# Editing a minibinder against Cmr5

A tyrosine stands out on the helical surface of the target, offering a broad aromatic ring and a hydroxyl that can form hydrogen bonds. The target is the CRISPR type III-B/RAMP module-associated protein Cmr5 from Desulfovibrionaceae, possibly a single domain of it, and the binder is a 65-residue miniprotein.

Target sequence: MESRDNTLSKRAFDFINEHKATYSETEKEKAKKKEKAADIRTELEGLPAKIKINGLSQTLIFLLEKSKTDNSGNEQNDRYLIGKELVEYLASTQKKLQKSQTGKQLTDYPEEAYKICSNNLRHATAEAVAYTAWLKRMAKAIIPKKETGKAKNEVSDEN

Starting binder: QSDQEEQISSLINLVEYFVNHGALGKFSPEFRQEILKQFPRFLRDSDDEDERERIRRLIRALREA

A model of the two together, with the target as the first chain:
């Protein structure tokens, strides 16, 4: 049996690795993947603090409210992907909810979010902070910062 | 106490979000009935009239779903 930290770090790595910018055949598709990965990193960098400051339920509402999918299931934004992953992780940490498979669509999360908060909010919040800290750490290690590599004349306005 | 108040507030906020976005139909009928058992207690225990009105609206929405 693996330690809890090994399990969390592997889960976080798998999630980030799936959504990092990688090889693409076209420059247009490569740029799109890079922007999406950068958005995921940006959201995760603030996520542990958002949970600590605003609480778990407000953070889940934020992710659900700002999420996007099109009607054909194409293109899901960073907040949808992160919110889905967080809810699925939290459900997996509670024995009462482990038989309840999280759905593949955003609309399946309302019941799971309620159950998570109703079962043990303090525990769920601590688990969320712990896991999002791993997600943040992995995102910073694997996804390049969005900051420009174009240092020609843009660097001076950062000073 | 404060943990209980935070939990109750969290549950009210979640249900309110789902009502406002038309997502109550995603709760099973059985689960909606479980919420309907919990929310009247939240109403009785609330001292904040604005919160009490929110809870009443949510109970009505749950019953009509």
């Amino acid at each position: 049996m693996e330690s809890r930290d090994n399990t969390l770090s592997k889960r976080a790595f798998d999630f980030i690795n799936e959504h990092k910018a990688t090889y693409s055949e076209t420059e247009k598709e490569k740029a799109k993947k890079k922007e999406k990965a950068a958005d995921i990193r940006t959201e995760l960098e603030g996520l542990p603090a958002k949970i600590k400051i605003n609480g778990l339920s407000q953070t889940l509402i934020f992710l659900l409210e700002k999420s996007k999918t099109d009607n054909s299931g194409n293109e899901q934004n960073d907040r949808y992907l992160i919110g889905k992953e967080l809810v699925e992780y939290l459900a997996s940490t509670q024995k009462k909810l482990q038989k309840s498979q999280t759905g593949k669509q955003l609309t399946d999360y309302p019941e799971e979010a309620y159950k998570i908060c109703s079962n043990n909010l303090r525990h769920a919040t601590a688990e969320a902070v712990a896991y999002t800290a791993w997600l943040k750490r992995m995102a910073k290690a694997i996804i390049p910062k969005k900051e420009t590599g174009k240092a020609k004349n843009e660097v001076s306005d950062e000073n | 106490q404060s943990d209980q108040e935070e939990q109750i507030s969290s549950l009210i906020n979640l249900v309110e979000y789902f009502v406002n976005h038309g997502a109550l139909g995603k709760f099973s009928p059985e689960f909606r009935q479980e919420i309907l058992k919990q929310f009247p207690r939240f109403l009785r225990d609330s001292d904040d009239e604005d919160e009490r009105e929110r809870i009443r609206r949510l109970i009505r929405a749950l019953r009509e779903a």

All structures and binding outcomes here are computer predictions, not measurements.

The tyrosine is target Y114. In the starting model, binder helix 1 lies along target S57, I61, L64, Y114, C117 and L121, the following loop reaches P110 and E111, and helix 2 also meets Y114. Each design edits the parent sequence, meaning the best binder up to that point.

## 1. F27D

Binder F27 sits in the loop, against target P110 and E111. Computed against the parent sequence, F27D is flat for binding. The aspartate makes no lasting contact, and binder F31 loses target K115. The ring appears dispensable in this background, and the edit is not kept.

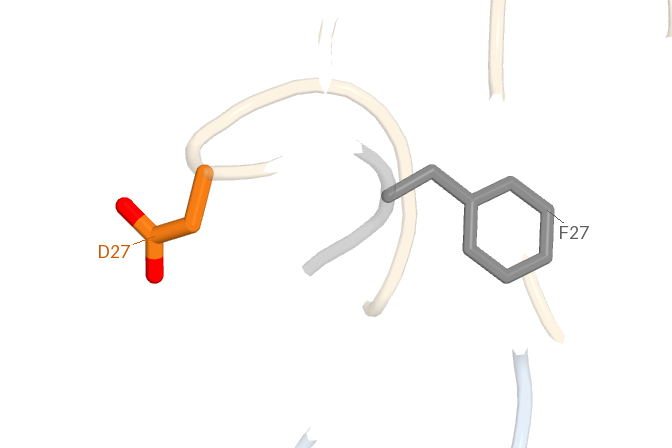
F27D with the old binder laid onto the new pose, the old side chain gray and the new one orange; target residues, blue in these close-ups, are too distant to be drawn here. In every panel, a dashed line is a polar contact in that particular model; the text counts only contacts that most of the models share.

## 2. D3E and E6W

Near the start of binder helix 1, D3 forms a salt bridge with target R122 and E6 rests on target L121. The D3E/E6W variant looks like neither a better nor a worse binder in the model. Neither new side chain holds on to the target, while binder Y17 gains a hydrogen bond to the target L64 backbone. The original contacts seem to contribute little here, and the parent sequence stands.

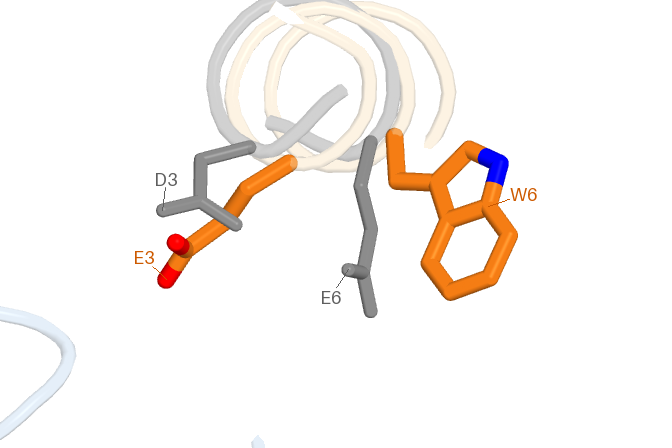
E6W and D3E with the old binder laid onto the new pose, and no target residue near enough to draw.

## 3. Y17L and I35L

Y17 in binder helix 1 covers target I61, L64 and E65, and I35 in helix 2 touches target Y114. Y17L with I35L is predicted to strongly disfavor complex formation. The model cannot place this binder reliably, so no new contacts can be read. Losing a flat ring or reshaping the side chain beside Y114 could each be responsible. Both edits are dropped.

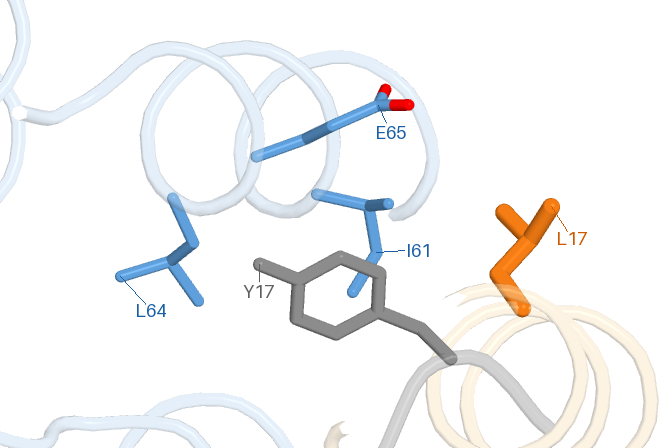
Y17L with target I61, L64 and E65.

## 4. F18M

F18 in binder helix 1 lies against target L64 and P110. The computed effect of F18M is positive for binding, and the variant becomes the parent sequence. Methionine keeps P110 but gives up L64, and binder L14 loses target S57. The reduced contact does not explain the gain, though a flexible nonpolar chain may fit here more easily than a rigid ring.

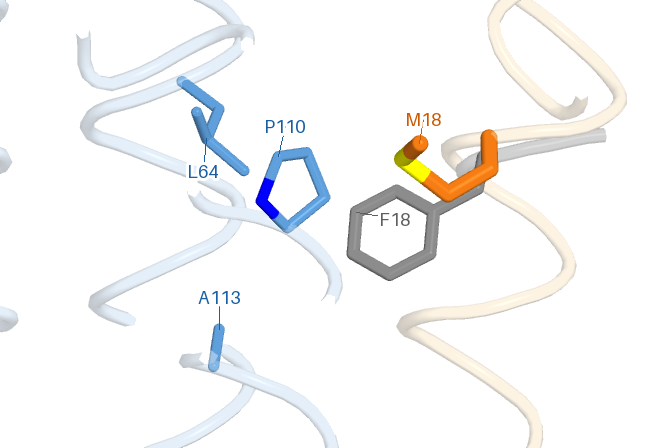
F18M with target L64, P110 and A113.

## 5. L11R

L11 in binder helix 1 sits against target Y114, C117 and S118. The L11R variant is predicted to be a worse binder and is discarded. Arginine still reaches Y114 and S118 but leaves C117, as does binder L14. Binder Q7 shifts its hydrogen bonding from the backbone of target C117 and S118 to that of L121. A long, charged side chain probably fits poorly in this close, uncharged spot.

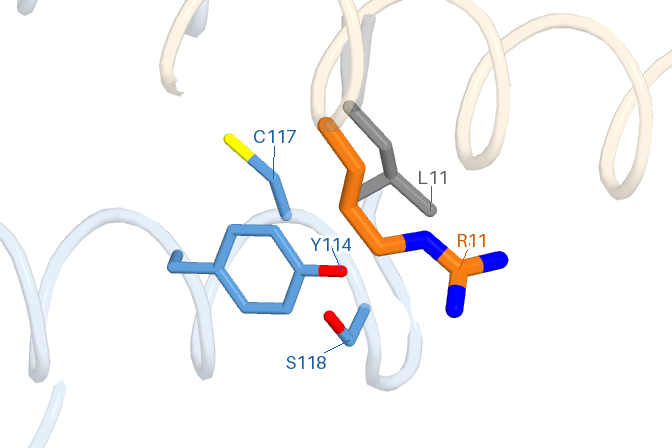
L11R with target Y114, C117 and S118.

## 6. Q38E

Q38 in binder helix 2 forms a hydrogen bond with target Y114. Q38E likely leaves predicted complex formation unaffected. Glutamate preserves the bond, plausibly because it too can accept hydrogen from the tyrosine hydroxyl, while binder L14 loses target A113. The parent sequence keeps its glutamine.

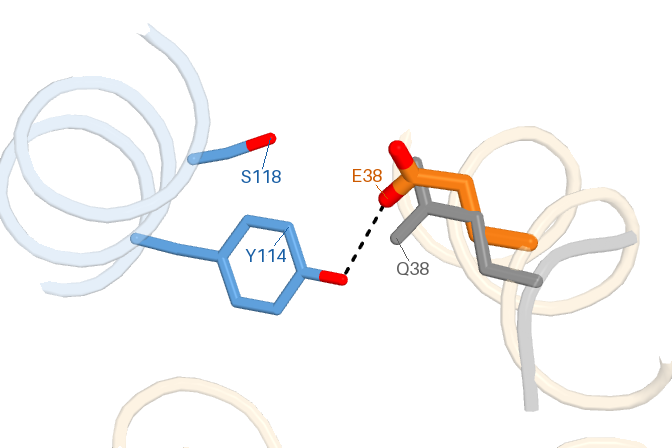
Q38E with target Y114 and S118.

## 7. N13L

N13 in binder helix 1 only grazes target Q58 and I61. Computed against the parent sequence, N13L is negative for binding and is not adopted. Leucine remains just as peripheral, while binder F27 loses target P110 and E111, and binder F31 loses K115. The edit adds nonpolar surface with little to bury it against, but the local contacts do not explain those distant losses.

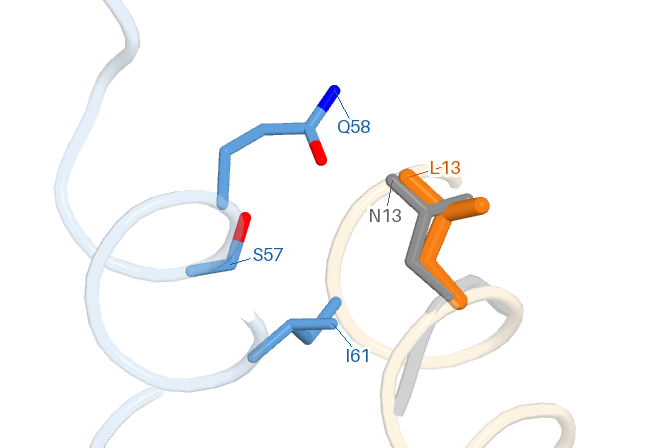
N13L with target S57, Q58 and I61.

## 8. Y17F and Q38E

Binder Y17 spans target I61, L64 and E65, and binder Q38 is hydrogen-bonded to target Y114. In the model, the Y17F/Q38E variant binds about as well as the parent sequence, which is retained. Phenylalanine covers the same residues, suggesting that the ring serves without its hydroxyl. E38 makes no persistent contact this time, so its bond to Y114 also appears optional.

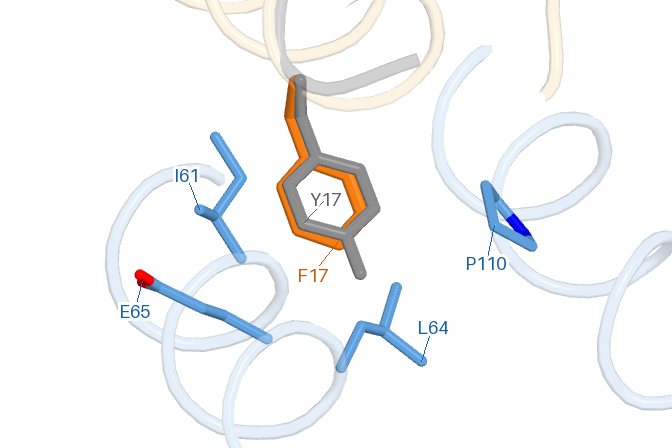
Y17F with target I61, L64, E65 and P110.

## 9. I35T

I35 in binder helix 2 leans on target Y114. I35T is expected to strongly disfavor complex formation and is rejected. Threonine still touches Y114, binder L14 now reaches it too, and binder Q38 gains a hydrogen bond to target S118. These contacts do not account for the drop. A smaller, polar side chain may shield the ring less well or loosen the binder's own core.

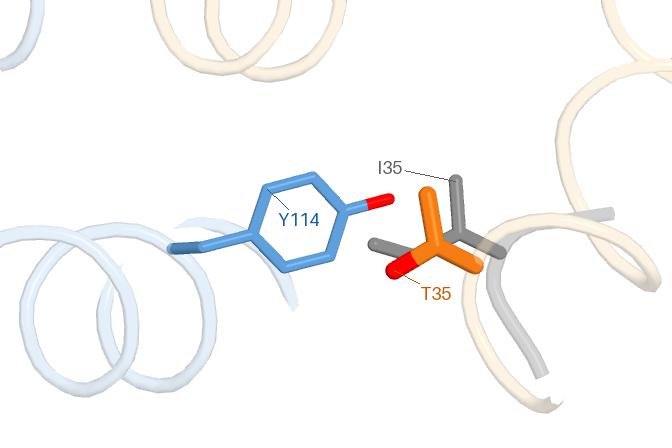
I35T with target Y114.

## 10. S10A and L11A

In binder helix 1, S10 forms a hydrogen bond with target S57, and L11 touches target Y114, C117 and S118. S10A with L11A is computed to be negative for binding, so the parent sequence is unchanged. A10 only brushes target S57, C117 and L121, and A11 retains just Y114. Binder Q7 trades its bond to the target C117 backbone for one to L121. The lost hydroxyl or the reduced packing could be the cause, and this design cannot separate them.

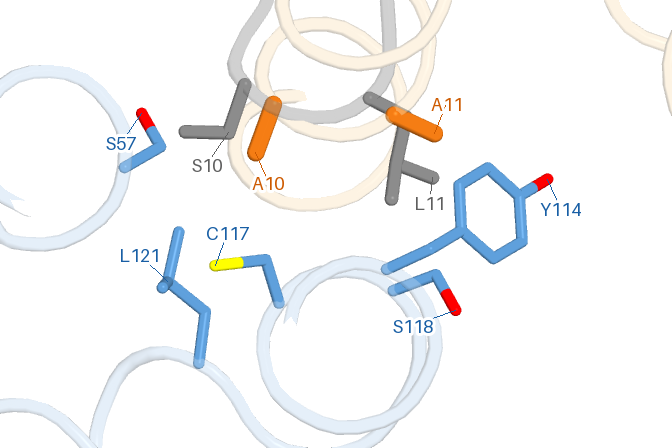
L11A and S10A with target S57, Y114, C117, S118 and L121.

## 11. L14F and H21R

L14, midway along binder helix 1, contacts target I61, A113 and C117, while H21 near the helix's end has no stable partner. The L14F/H21R variant looks like a better binder in the model and becomes the parent sequence.

F14 meets target I61, A113 and Y114, and R21 lightly touches target E65. Binder F27 also gains Y114, although binder E6, Y17 and M18 lose target L121, L64 and P110, respectively. The larger ring may fill the nonpolar patch better, and arginine complements the charge of E65, but neither edit can be credited alone.

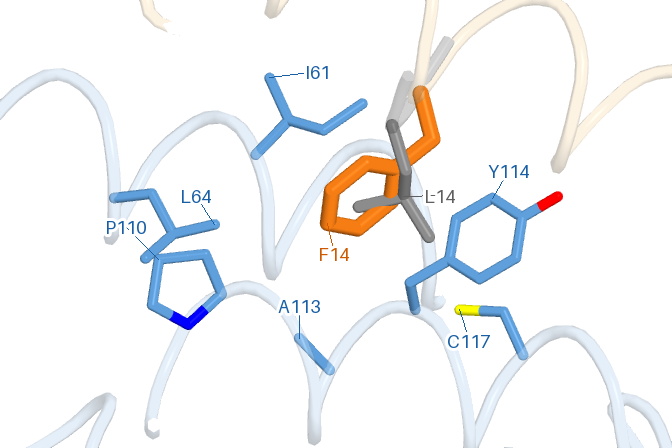
L14F with target I61, L64, P110, A113, Y114 and C117.

## 12. L11A

Binder L11, now a helical turn from F14, still touches target Y114, C117 and S118. L11A likely favors complex formation, by this prediction, and is carried forward. Alanine contacts only Y114. Binder Q7 moves its hydrogen bond from the target S118 backbone to that of N119, and binder Y17 gains target S57 and Q58. The D3 salt bridge to target R122 and the S10 bond to target S57 disappear.

A small side chain may let the helix settle differently around F14. The contrast with design 10 could reflect either S10A or the changed parent sequence.

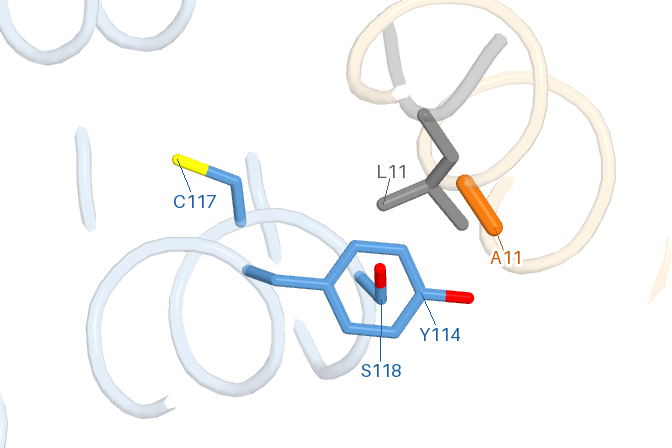
L11A with target Y114, C117 and S118.

## 13. Q7I and F27V

Q7 in binder helix 1 rests on target N119 and bonds to its backbone, while loop residue F27 contacts target P110 and Y114. The computed effect of Q7I with F27V is strongly negative for binding, and neither is kept.

I7 lies against target S118 but has no side-chain hydrogen bond to offer, and V27 merely skims target E111. Binder M18 loses target I61, and binder Q38 loses its bond to Y114. The tolerance of F27D in design 1 points toward Q7I, but F27 has since gained Y114, so either edit may matter.

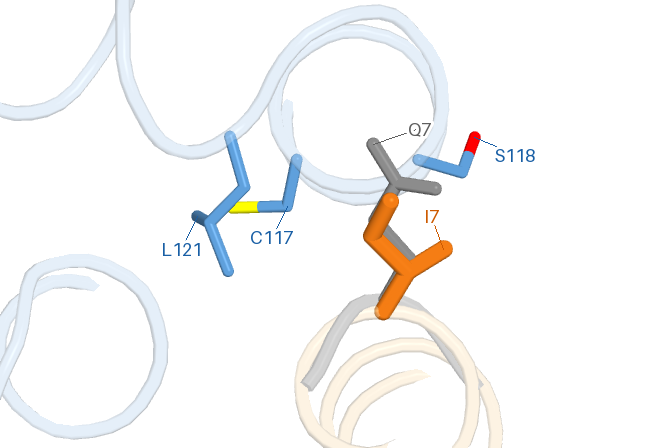
Q7I with target C117, S118 and L121, the old binder laid onto the new pose.

## 14. R21N and F31D

Binder R21 now lies against target I61 and forms a salt bridge with E65, and F31 in helix 2 covers target E111 and Y114. The R21N/F31D variant is predicted to be a far worse binder and is set aside. No dependable bound structure emerges. Asparagine cannot form the salt bridge, and aspartate replaces a ring with negative charge near E111, so either could plausibly disrupt the interface.

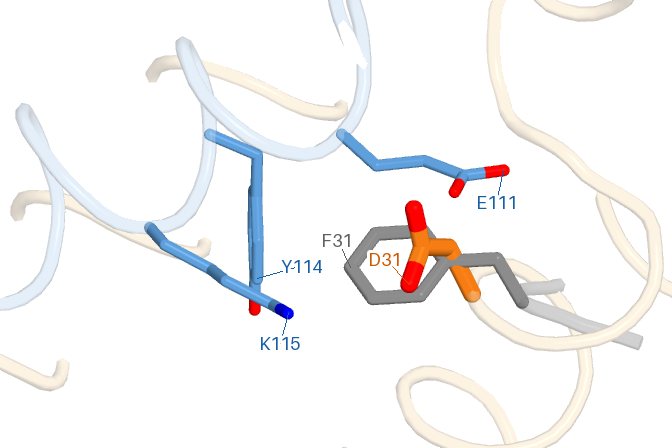
F31D with target E111, Y114 and K115, the variant laid onto the earlier design's pose.

## 15. Q4R and A23M

Neither Q4 in binder helix 1 nor A23 in the loop makes sustained contact with the target. Q4R with A23M is expected to favor complex formation, and this variant becomes the parent sequence. R4 stays clear of the target, whereas M23 reaches target I61, L64 and E65. Added nonpolar coverage by methionine is the likelier explanation, although the edits are not tested separately.

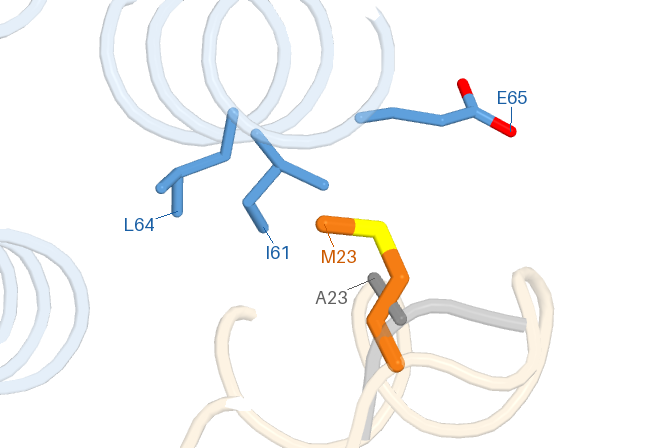
A23M with target I61, L64 and E65.

## 16. E6P

E6 in binder helix 1 forms a salt bridge with target R122 in the current parent sequence. E6P is computed to be negative for binding and is not retained. Proline has no lasting target contact, and binder Q7 no longer rests against target S118 and N119. Because tryptophan is tolerated here in design 2, on an earlier parent sequence, the cost may come from proline distorting the helix as well as from the lost charge.

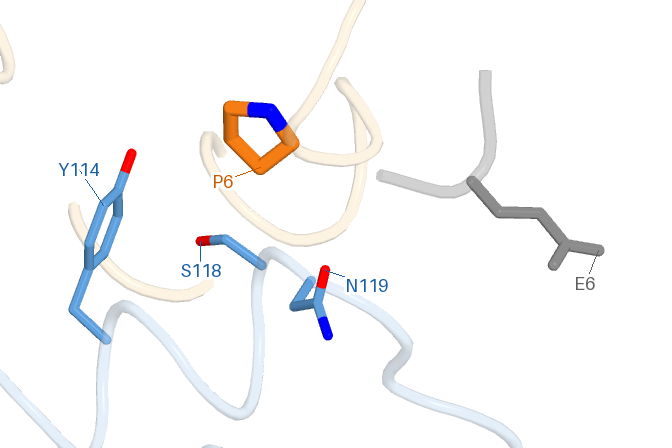
E6P with target Y114, S118 and N119, the old binder laid onto the new pose.

## The resulting binder

Design 15 is the best overall, carrying Q4R, L11A, L14F, F18M, H21R and A23M. Its interface is modelled with confidence, and it is predicted to bind far better than the starting binder.

Final binder: QSDREEQISSAINFVEYMVNRGMLGKFSPEFRQEILKQFPRFLRDSDDEDERERIRRLIRALREA

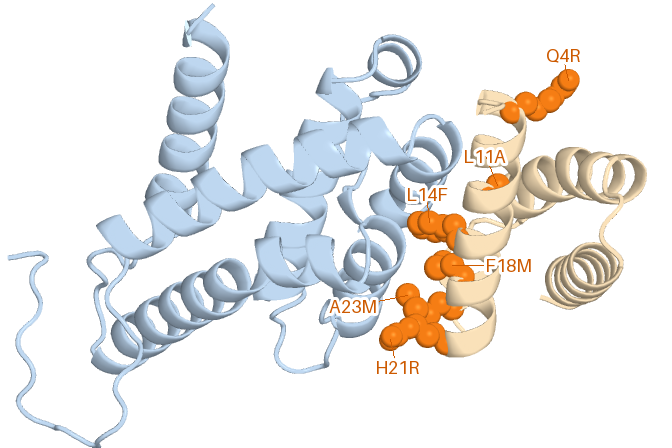
The whole final complex, with the target pale blue, the binder pale orange and the side chains that differ from the start as orange spheres.

## What the target wants

The predictions favor a largely nonpolar enclosure of target Y114, built from binder A11, F14, V15, F27, F31 and I35. Alanine is preferred to leucine at position 11 once F14 and R21 are present, and isoleucine is strongly preferred to threonine at 35.

They also favor covering target I61 and L64 with rings and flexible nonpolar chains: binder F14 and Y17, with methionines at 18 and 23. At position 17, phenylalanine appears to serve as well as tyrosine.

Around the edges, the favored design pairs binder R21 with target E65, binder E6 with target R122, and binder Q7 with the target N119 backbone. The support for R21 and Q7 comes only from paired edits, and the hydrogen bond from binder position 38 seems optional.

The predictions argue against arginine at binder position 11, leucine at 13, threonine at 35 and proline at 6. They also disfavor the combinations Y17L/I35L, Q7I/F27V and R21N/F31D strongly, and S10A/L11A in the background where it is tested.